User: The target is a TIGR04222 domain-containing membrane protein from an unclassified Streptomyces, possibly just one domain of it: MDEYGADGYGPDVYEPDVYELARLAGGPHRVAEVALLRLRERGLVRVIGSRVRSEGPADAGSAPVERALTELCARGASLAMVLAELARGPEVARIGQGLRAARLLGRVRPNRPTAAGRRLVARARRGGAWPAYVFDGPPVLPDRLLRRAFTRAQPPVGGLGKALVRMGKALDRAEDRHDRSGDGQDGGHDGGHSCGGGGGGGGD

The starting binder is a nanobody, numbered sequentially along its chain: EVQLVESGGGVVQPGGSLRLSCVASRIISIINNAAWYRQTPGNQRDWLATITSSGELFYADSVKGRFTVSRDNAKNTVYLQMNSLRPEDTALYYCRDVDKDYWGQGTLVTVSS

In silico complex, binder last:
């Protein structure tokens, strides 16, 4: 079974991995950002200006999203393209499907966390086991050049968002927000806004 | 300039063992995420192993089960224990402070049959 569900079986059904937390906290794009930052911390990828380069073999990542990321970086691409491609890829989609099956993402709005999903994220944040960038995204990275690279790689969010990105700030970033689904009716609608919560922490 | 120093390389027979060390100078604060690589002439540098600041261990498939990375934070030192060495392990071995992107000069390991 590739995904944990909260469908009433399995021990530790409330123990999300880092990519499930990223998905809940900031949508598919956050998963890609977190995967890249984690592989960078292992020395498997480098961010150089607006580009990313692989430093290790494609099979060196342990999670499916990490292996997919390494393959994308082996082709030599811009950071923005790698993040966008991974975010819309099947590995990230599978994470979202698992979270919906576990009722942590809404059925009516499948890209928004349910109340249970939001509580899980809040609990994980209080637990302190994960770097702040999982929850708050690249704006909390301590490395100025790295923070700038990720800010420039954000997808556009419409006219106002373009203006803000052009000014070089990462406050109200467009995350992929998939805010609808069928009739689940659990939906808070705020999951995609990840303006910095300030939890500075440990980008590197 | 160079703020990491690798040592422990040498010549061994196949099946032998070596332990590499990587020492950071006082100028480099504590190594947070540390990784080992190797390179043969004419080839790209290959990642081998990482020990993260939290102590998580990662290995390339080619060395898993034979190599062990470890660290001693009190000495600001990272180690690579290499067992069951093969001629294909002959290479120049580097350590890296991943966060600062600092590299050592490398230490040569030769496994000759």
């Amino acid at each position: 079974m590739d995904e944990y569900g909260a469908d009433g079986y399995g021990p530790d059904v409330y123990e999300p991995d880092v990519y499930e937390l990223a998905r809940l906290a900031g949508g598919p794009h956050r998963v890609a950002e977190v995967a890249l930052l984690r592989l960078r911390e292992r020395g498997l990828v480098r961010v150089i200006g607006s580009r990313v380069r692989s430093e290790g073999p494609a099979d060196a990542g342990s999670a499916p999203v990490e292996r997919a990321l390494t393959e994308l970086c082996a082709r030599g691409a811009s950071l923005a393209m790698v993040l966008a491609e991974l975010a819309r890829g099947p590995e990230v989609a599978r994470i979202g499907q698992g979270l919906r099956a576990a009722r942590l993402l809404g059925r009516v709005r499948p890209n928004r966390p349910t109340a249970a999903g939001r509580r899980l994220v809040a609990r994980a944040r209080r637990g302190g086991a994960w770097p702040a960038y999982v929850f708050d995204g690249p704006p909390v990275l301590p490395d100025r050049l790295l923070r700038r690279a990720f800010t420039r790689a954000q997808p556009p969010v419409g006219g106002l968002g373009k203006a803000l990105v052009r000014m070089g700030k990462a406050l109200d970033r467009a995350e992929d927000r998939h805010d609808r689904s069928g009739d689940g009716q659990d939906g808070g609608h705020d999951g995609g806004h990840s303006c910095g919560g300030g939890g500075g922490g440990g980008g590197d | 300039e160079v703020q990491l120093v690798e040592s422990g390389g040498g010549v061994v027979q196949p099946g032998g063992s070596l332990r590499l060390s990587c020492v950071a100078s006082r100028i480099i604060s504590i190594i947070n995420n540390a990784a080992w690589y190797r390179q043969t002439p004419g080839n790209q540098r290959d990642w081998l192993a990482t020990i993260t600041s939290s102590g998580e261990l990662f290995y390339a498939d080619s060395v898993k089960g034979r190599f062990t990375v470890s660290r001693d934070n009190a000495k600001n030192t990272v180690y690579l224990q290499m067992n069951s060495l093969r001629p294909e392990d002959t290479a120049l071995y580097y350590c890296r402070d991943v966060d600062k992107d600092y590299w050592g000069q490398g230490t040569l390991v030769t496994v000759s049959s």

Where does it sit?

Expert: Against target Arg40, Glu41 and Arg42 in a helix, Gly43 and Leu44 in the following loop, and Arg46 on a strand. The nanobody uses all three CDR loops, plus framework residues such as Tyr37 and Trp47. Every structure and outcome here comes from comparing computed models, not from measurement.

User: Binder Asn33 in CDR1 packs on target Glu41, Glu56 in CDR2 has no steady contact, and Asp99 in CDR3 grazes target Arg40. With N33S, E56V and D99N, would binding suffer?

Expert: Yes, predicted binding suffers badly, and the mutant has no reliable placement. Removing two negative charges near an arginine-rich site may hurt, but the three changes cannot be separated.

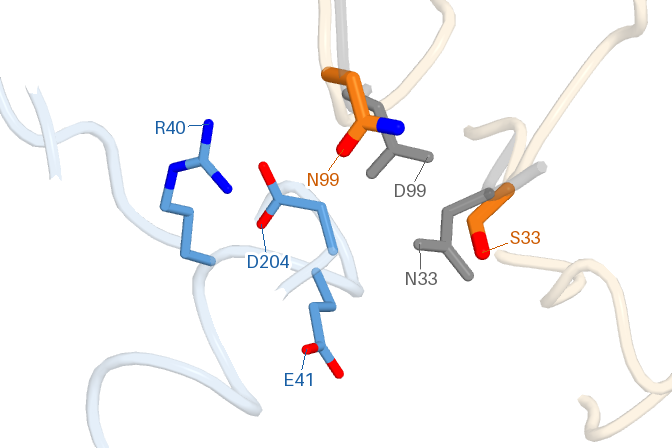
N33S and D99N on the earlier pose near target Arg40 and Glu41, with old side chains gray, new ones orange and target residues blue. Throughout, dashed lines are the polar contacts of just the one model drawn; a bond that most other predictions lack is treated as absent in the text.

User: Binder Asp101 in CDR3 forms a salt bridge with target Arg46. Would D101S tighten or loosen the grip?

Expert: Loosen it greatly, the prediction says. No dependable pose emerges. Serine cannot replace the charge, which probably matters all the more because binder Arg96 also lies against target Arg46.

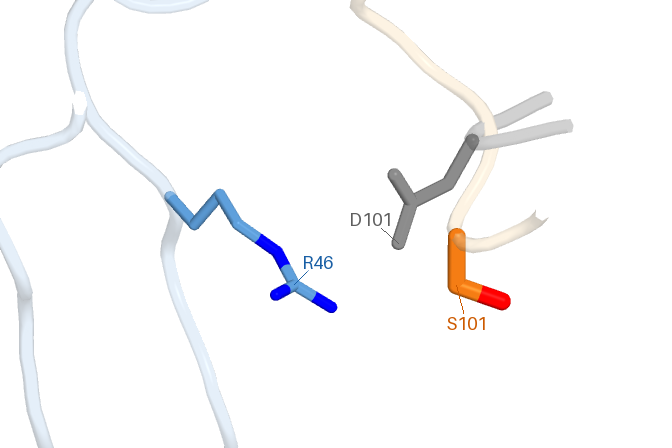
D101S overlaid on the earlier pose, with target Arg46.

User: Binder Phe58 in CDR2 packs on target Arg42. Is the F58Q mutant a weaker or stronger partner?

Expert: Much weaker, it appears from the model, which cannot place it with confidence. An aromatic ring offers arginine a broad, flat surface that flexible, polar glutamine probably cannot match.

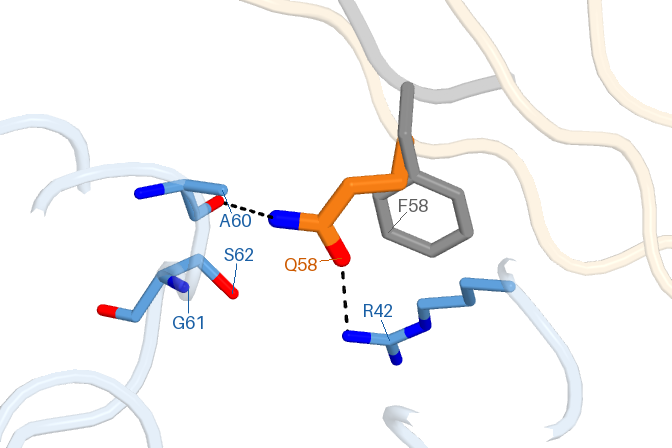
F58Q with target Arg42, Ala60, Gly61 and Ser62.

User: Binder Val98 in CDR3 packs on target Glu41 and Gly43, while Asn33 touches Glu41 and Asp99 brushes Arg40. Do N33S, V98N and D99V together gain affinity?

Expert: No, predicted affinity falls sharply, with no settled pose. Making a packing residue polar and removing an acid could each contribute. The starting sequence remains the working design.

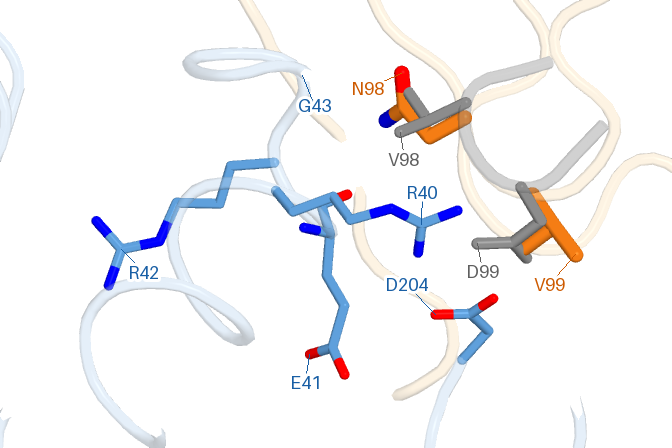
V98N and D99V on the earlier pose, with target Arg40 through Gly43.

User: In CDR3, Lys100 has no lasting contact and Asp101 pairs with target Arg46. With K100F and D101E, would the binder hold on more firmly?

Expert: Yes, more firmly in the model, so this becomes the working design. Glu101 keeps the salt bridge, and Phe100 has no steady contact either. Binder Asn33 gains a hydrogen bond to the target Glu41 backbone, and Asp99 a salt bridge with Arg40. A longer acid or one less positive charge may let the loop settle, though neither change is tested alone.

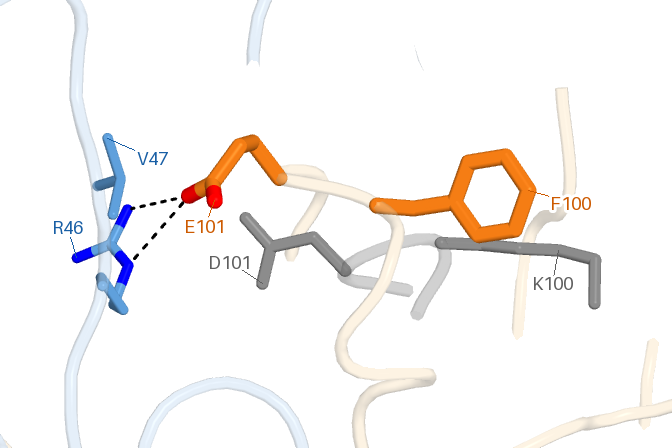
K100F and D101E with target Arg46 and Val47.

User: Binder Asn32 in CDR1 makes no regular contact, Val98 rests on target Glu41 and Gly43, and Asp99 now pairs with Arg40. Would N32S, V98N and D99V harm binding?

Expert: Yes, the predicted loss is large, and the placement is uncertain. Both mutants carrying V98N and D99V fare poorly, which suggests the trouble lies in that pair. Valine cannot form the Arg40 salt bridge.

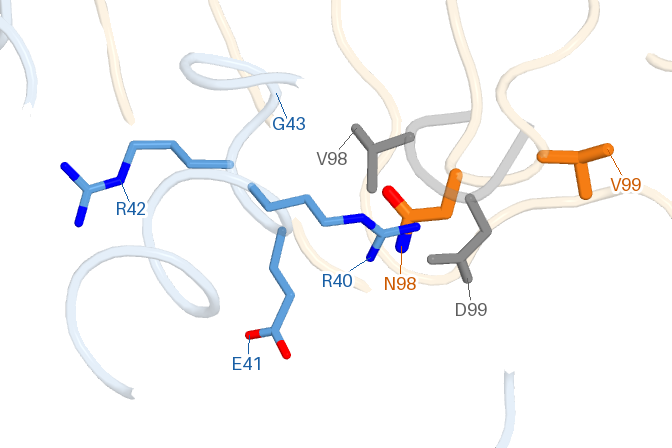
V98N and D99V superimposed on the preceding pose, beside target Arg40 through Gly43.

User: Would D99E, at that same salt bridge with target Arg40, tighten or loosen the grip?

Expert: Tighten it, by prediction, and Glu99 enters the working design. It keeps the bridge but also approaches target Asp143, a like charge. Extra reach may suit this pose, though the contacts do not explain the gain.

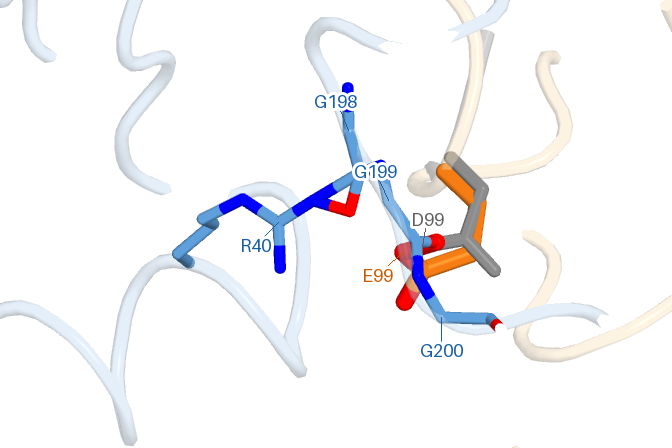
D99E, with the old binder laid onto the new pose, near target Arg40 and Gly198 through Gly200.

User: Binder Asn33 bonds to the target Glu41 backbone, Glu99 pairs with Arg40 near Asp143, and Phe100 has no stable contact. Is the N33D, E99L, F100M mutant weaker or stronger?

Expert: Far weaker, as modelled, with no trustworthy pose. It puts an acid beside target Glu41 and removes the one facing Arg40. Either could be costly, and the part played by Met100 is unknown.

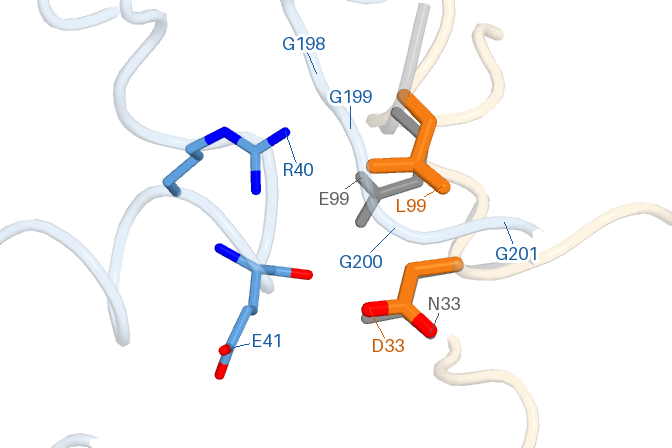
N33D and E99L on the earlier pose, with target Arg40, Glu41 and Gly198 through Gly201.

User: Binder Thr50 in CDR2 packs on target Arg42 and hydrogen-bonds to its backbone. Asn33 and Glu99 still engage Glu41 and Arg40. Do N33S, T50G and E99D raise affinity?

Expert: Yes, predicted affinity improves, and all three carry forward. Ser33 hydrogen-bonds to target Glu41, Asp99 keeps Arg40 without crowding Asp143, and Gly50 only skims Arg42. Binder Trp47 now packs on Gly43, which Val98 leaves, while Thr52 packs on Glu41 and the Ser53 backbone bonds to it. Trimming side chains may let CDR2 close in, but the credit is shared. The earlier setbacks with Ser33 may reflect the changes accompanying it.

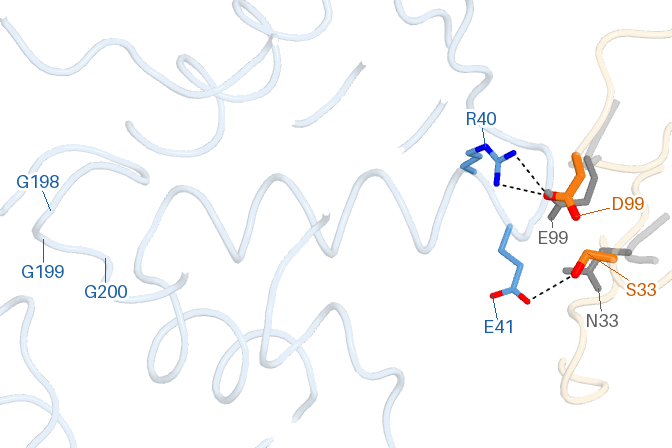
N33S and E99D with target Arg40, Glu41 and Gly198 through Gly200.

User: Binder Ile51 in CDR2 makes only glancing contact with target Glu41. With I51V, would the hold be firmer?

Expert: No, it is predicted to be about as firm as before, and the working design keeps Ile51. Val51 has no steady contact, so that light touch probably contributes little.

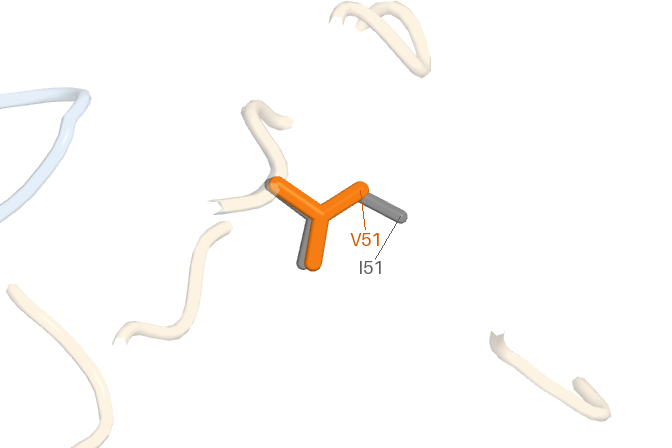
I51V, with no target residue near enough to be drawn.

User: Binder Phe58 lies against target Arg42, and Val98 against Glu41. If F58S and V98I are made, does binding suffer?

Expert: Yes, heavily in the prediction. Ser58 hardly reaches Arg42. Ile98 packs on both Arg40 and Glu41, but binder Ser33 and Ser53 lose their hydrogen bonds to Glu41. Losing the ring is a likely cause, given F58Q, though the bulkier isoleucine may also shift the fit.

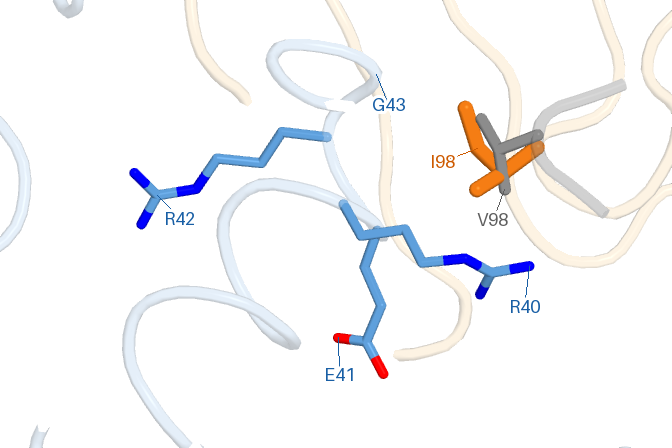
V98I with target Arg40 through Gly43.

User: Back in the working design, Val98 packs on target Glu41. Would V98D alone tighten or loosen the grip?

Expert: Loosen it severely, as computed, leaving no convincing pose. Aspartate probably repels Glu41 while giving up valine's nonpolar packing.

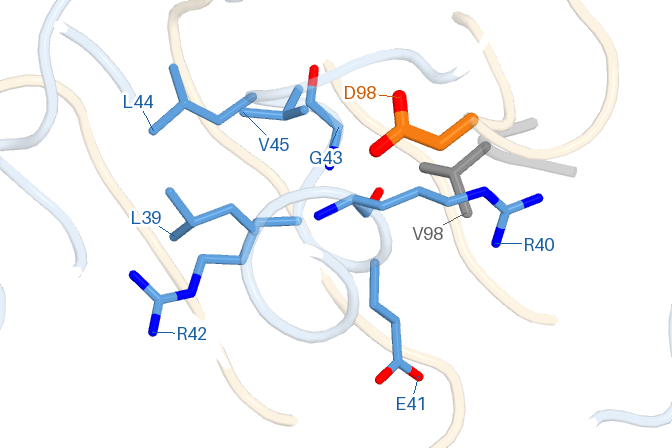
V98D placed on the earlier pose, with target Leu39 through Val45.

User: And V98K, at the same contact with target Glu41? Weaker or stronger?

Expert: Much weaker, the model suggests. Lys98 packs on Glu41 without forming a salt bridge, and its backbone hydrogen-bonds to target Arg40. Binder Ser33 loses its bond to Glu41, and Asp99 nears target Asp143. Since both charges fare badly, this spot seems to need a compact nonpolar shape.

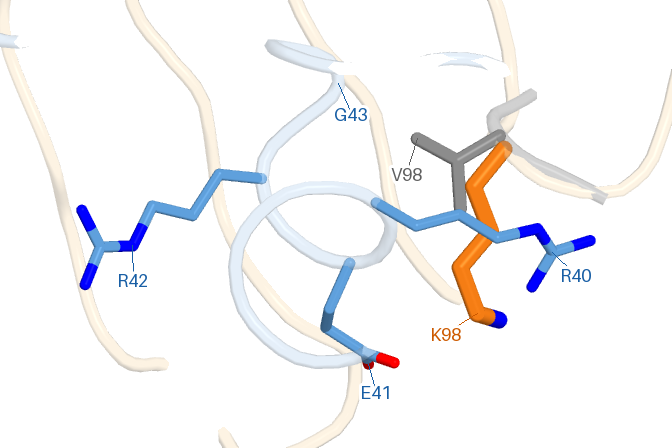
V98K with target Arg40, Glu41, Arg42 and Gly43.

User: Binder Thr52 in CDR2 also packs on target Glu41. Is T52D a gain-of-affinity change?

Expert: No, it greatly reduces predicted affinity. Asp52 still packs there, but sets one negative charge against another, and binder Asp99 again approaches target Asp143. Repulsion is the likely reason.

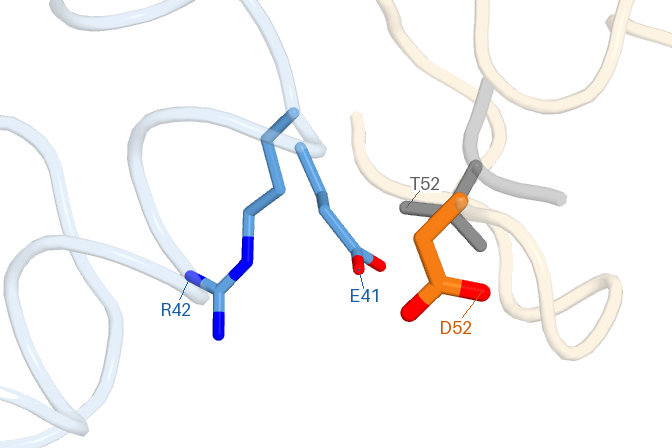
T52D with target Glu41 and Arg42.

User: Binder Val98 touches target Glu41, while Glu101 pairs with Arg46 and packs on Ile48. With V98L and E101G, would the binder hold more firmly?

Expert: No, far less firmly by prediction, and its position is unresolved. Glycine removes the acid, echoing D101S. Leucine may also be too large, but its effect cannot be isolated.

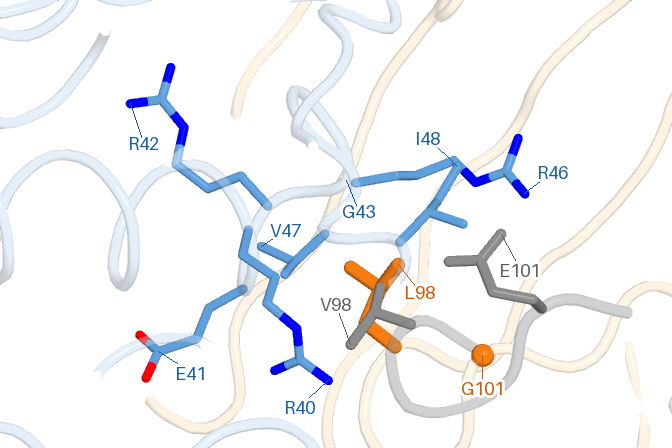
V98L and E101G on the earlier pose, with target Arg40 through Gly43 and Arg46 through Ile48.

User: Which design comes out best overall?

Expert: The working design, carrying N33S, T50G, K100F and D101E, with position 99 back at aspartate: EVQLVESGGGVVQPGGSLRLSCVASRIISIINSAAWYRQTPGNQRDWLAGITSSGELFYADSVKGRFTVSRDNAKNTVYLQMNSLRPEDTALYYCRDVDFEYWGQGTLVTVSS

Its predicted binding is far better than the start's, and its interface is confidently modelled.

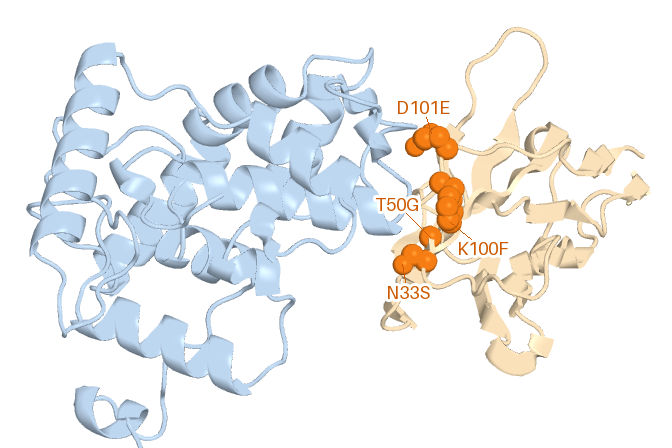
The final complex, with the target pale blue, the binder pale orange and side chains differing from the start as orange spheres.

User: So what does this target want from a binder?

Expert: The predictions favor acids facing two of its arginines: binder 99 for Arg40, where aspartate and glutamate both serve, and binder 101 for Arg46, with glutamate in the best design. Target Arg42 seems to want an aromatic ring at binder 58.

Around target Glu41, they favor small, uncharged side chains: Ser33 and Ser53 for hydrogen bonds, Thr52 and Val98 for packing. Gly50 may make room, though it appears only in combination, and position 51 tolerates isoleucine or valine.

The framework adds contacts that no mutant tests. Binder Tyr37 and Trp47 cover the target's Gly43 loop and Glu55, Gln44 bonds to Arg53, Lys64 pairs with Asp59, and Trp103 packs on Arg46.

The predictions argue against removing either acid or the ring, placing a negative charge beside target Glu41, or putting either charge at binder 98.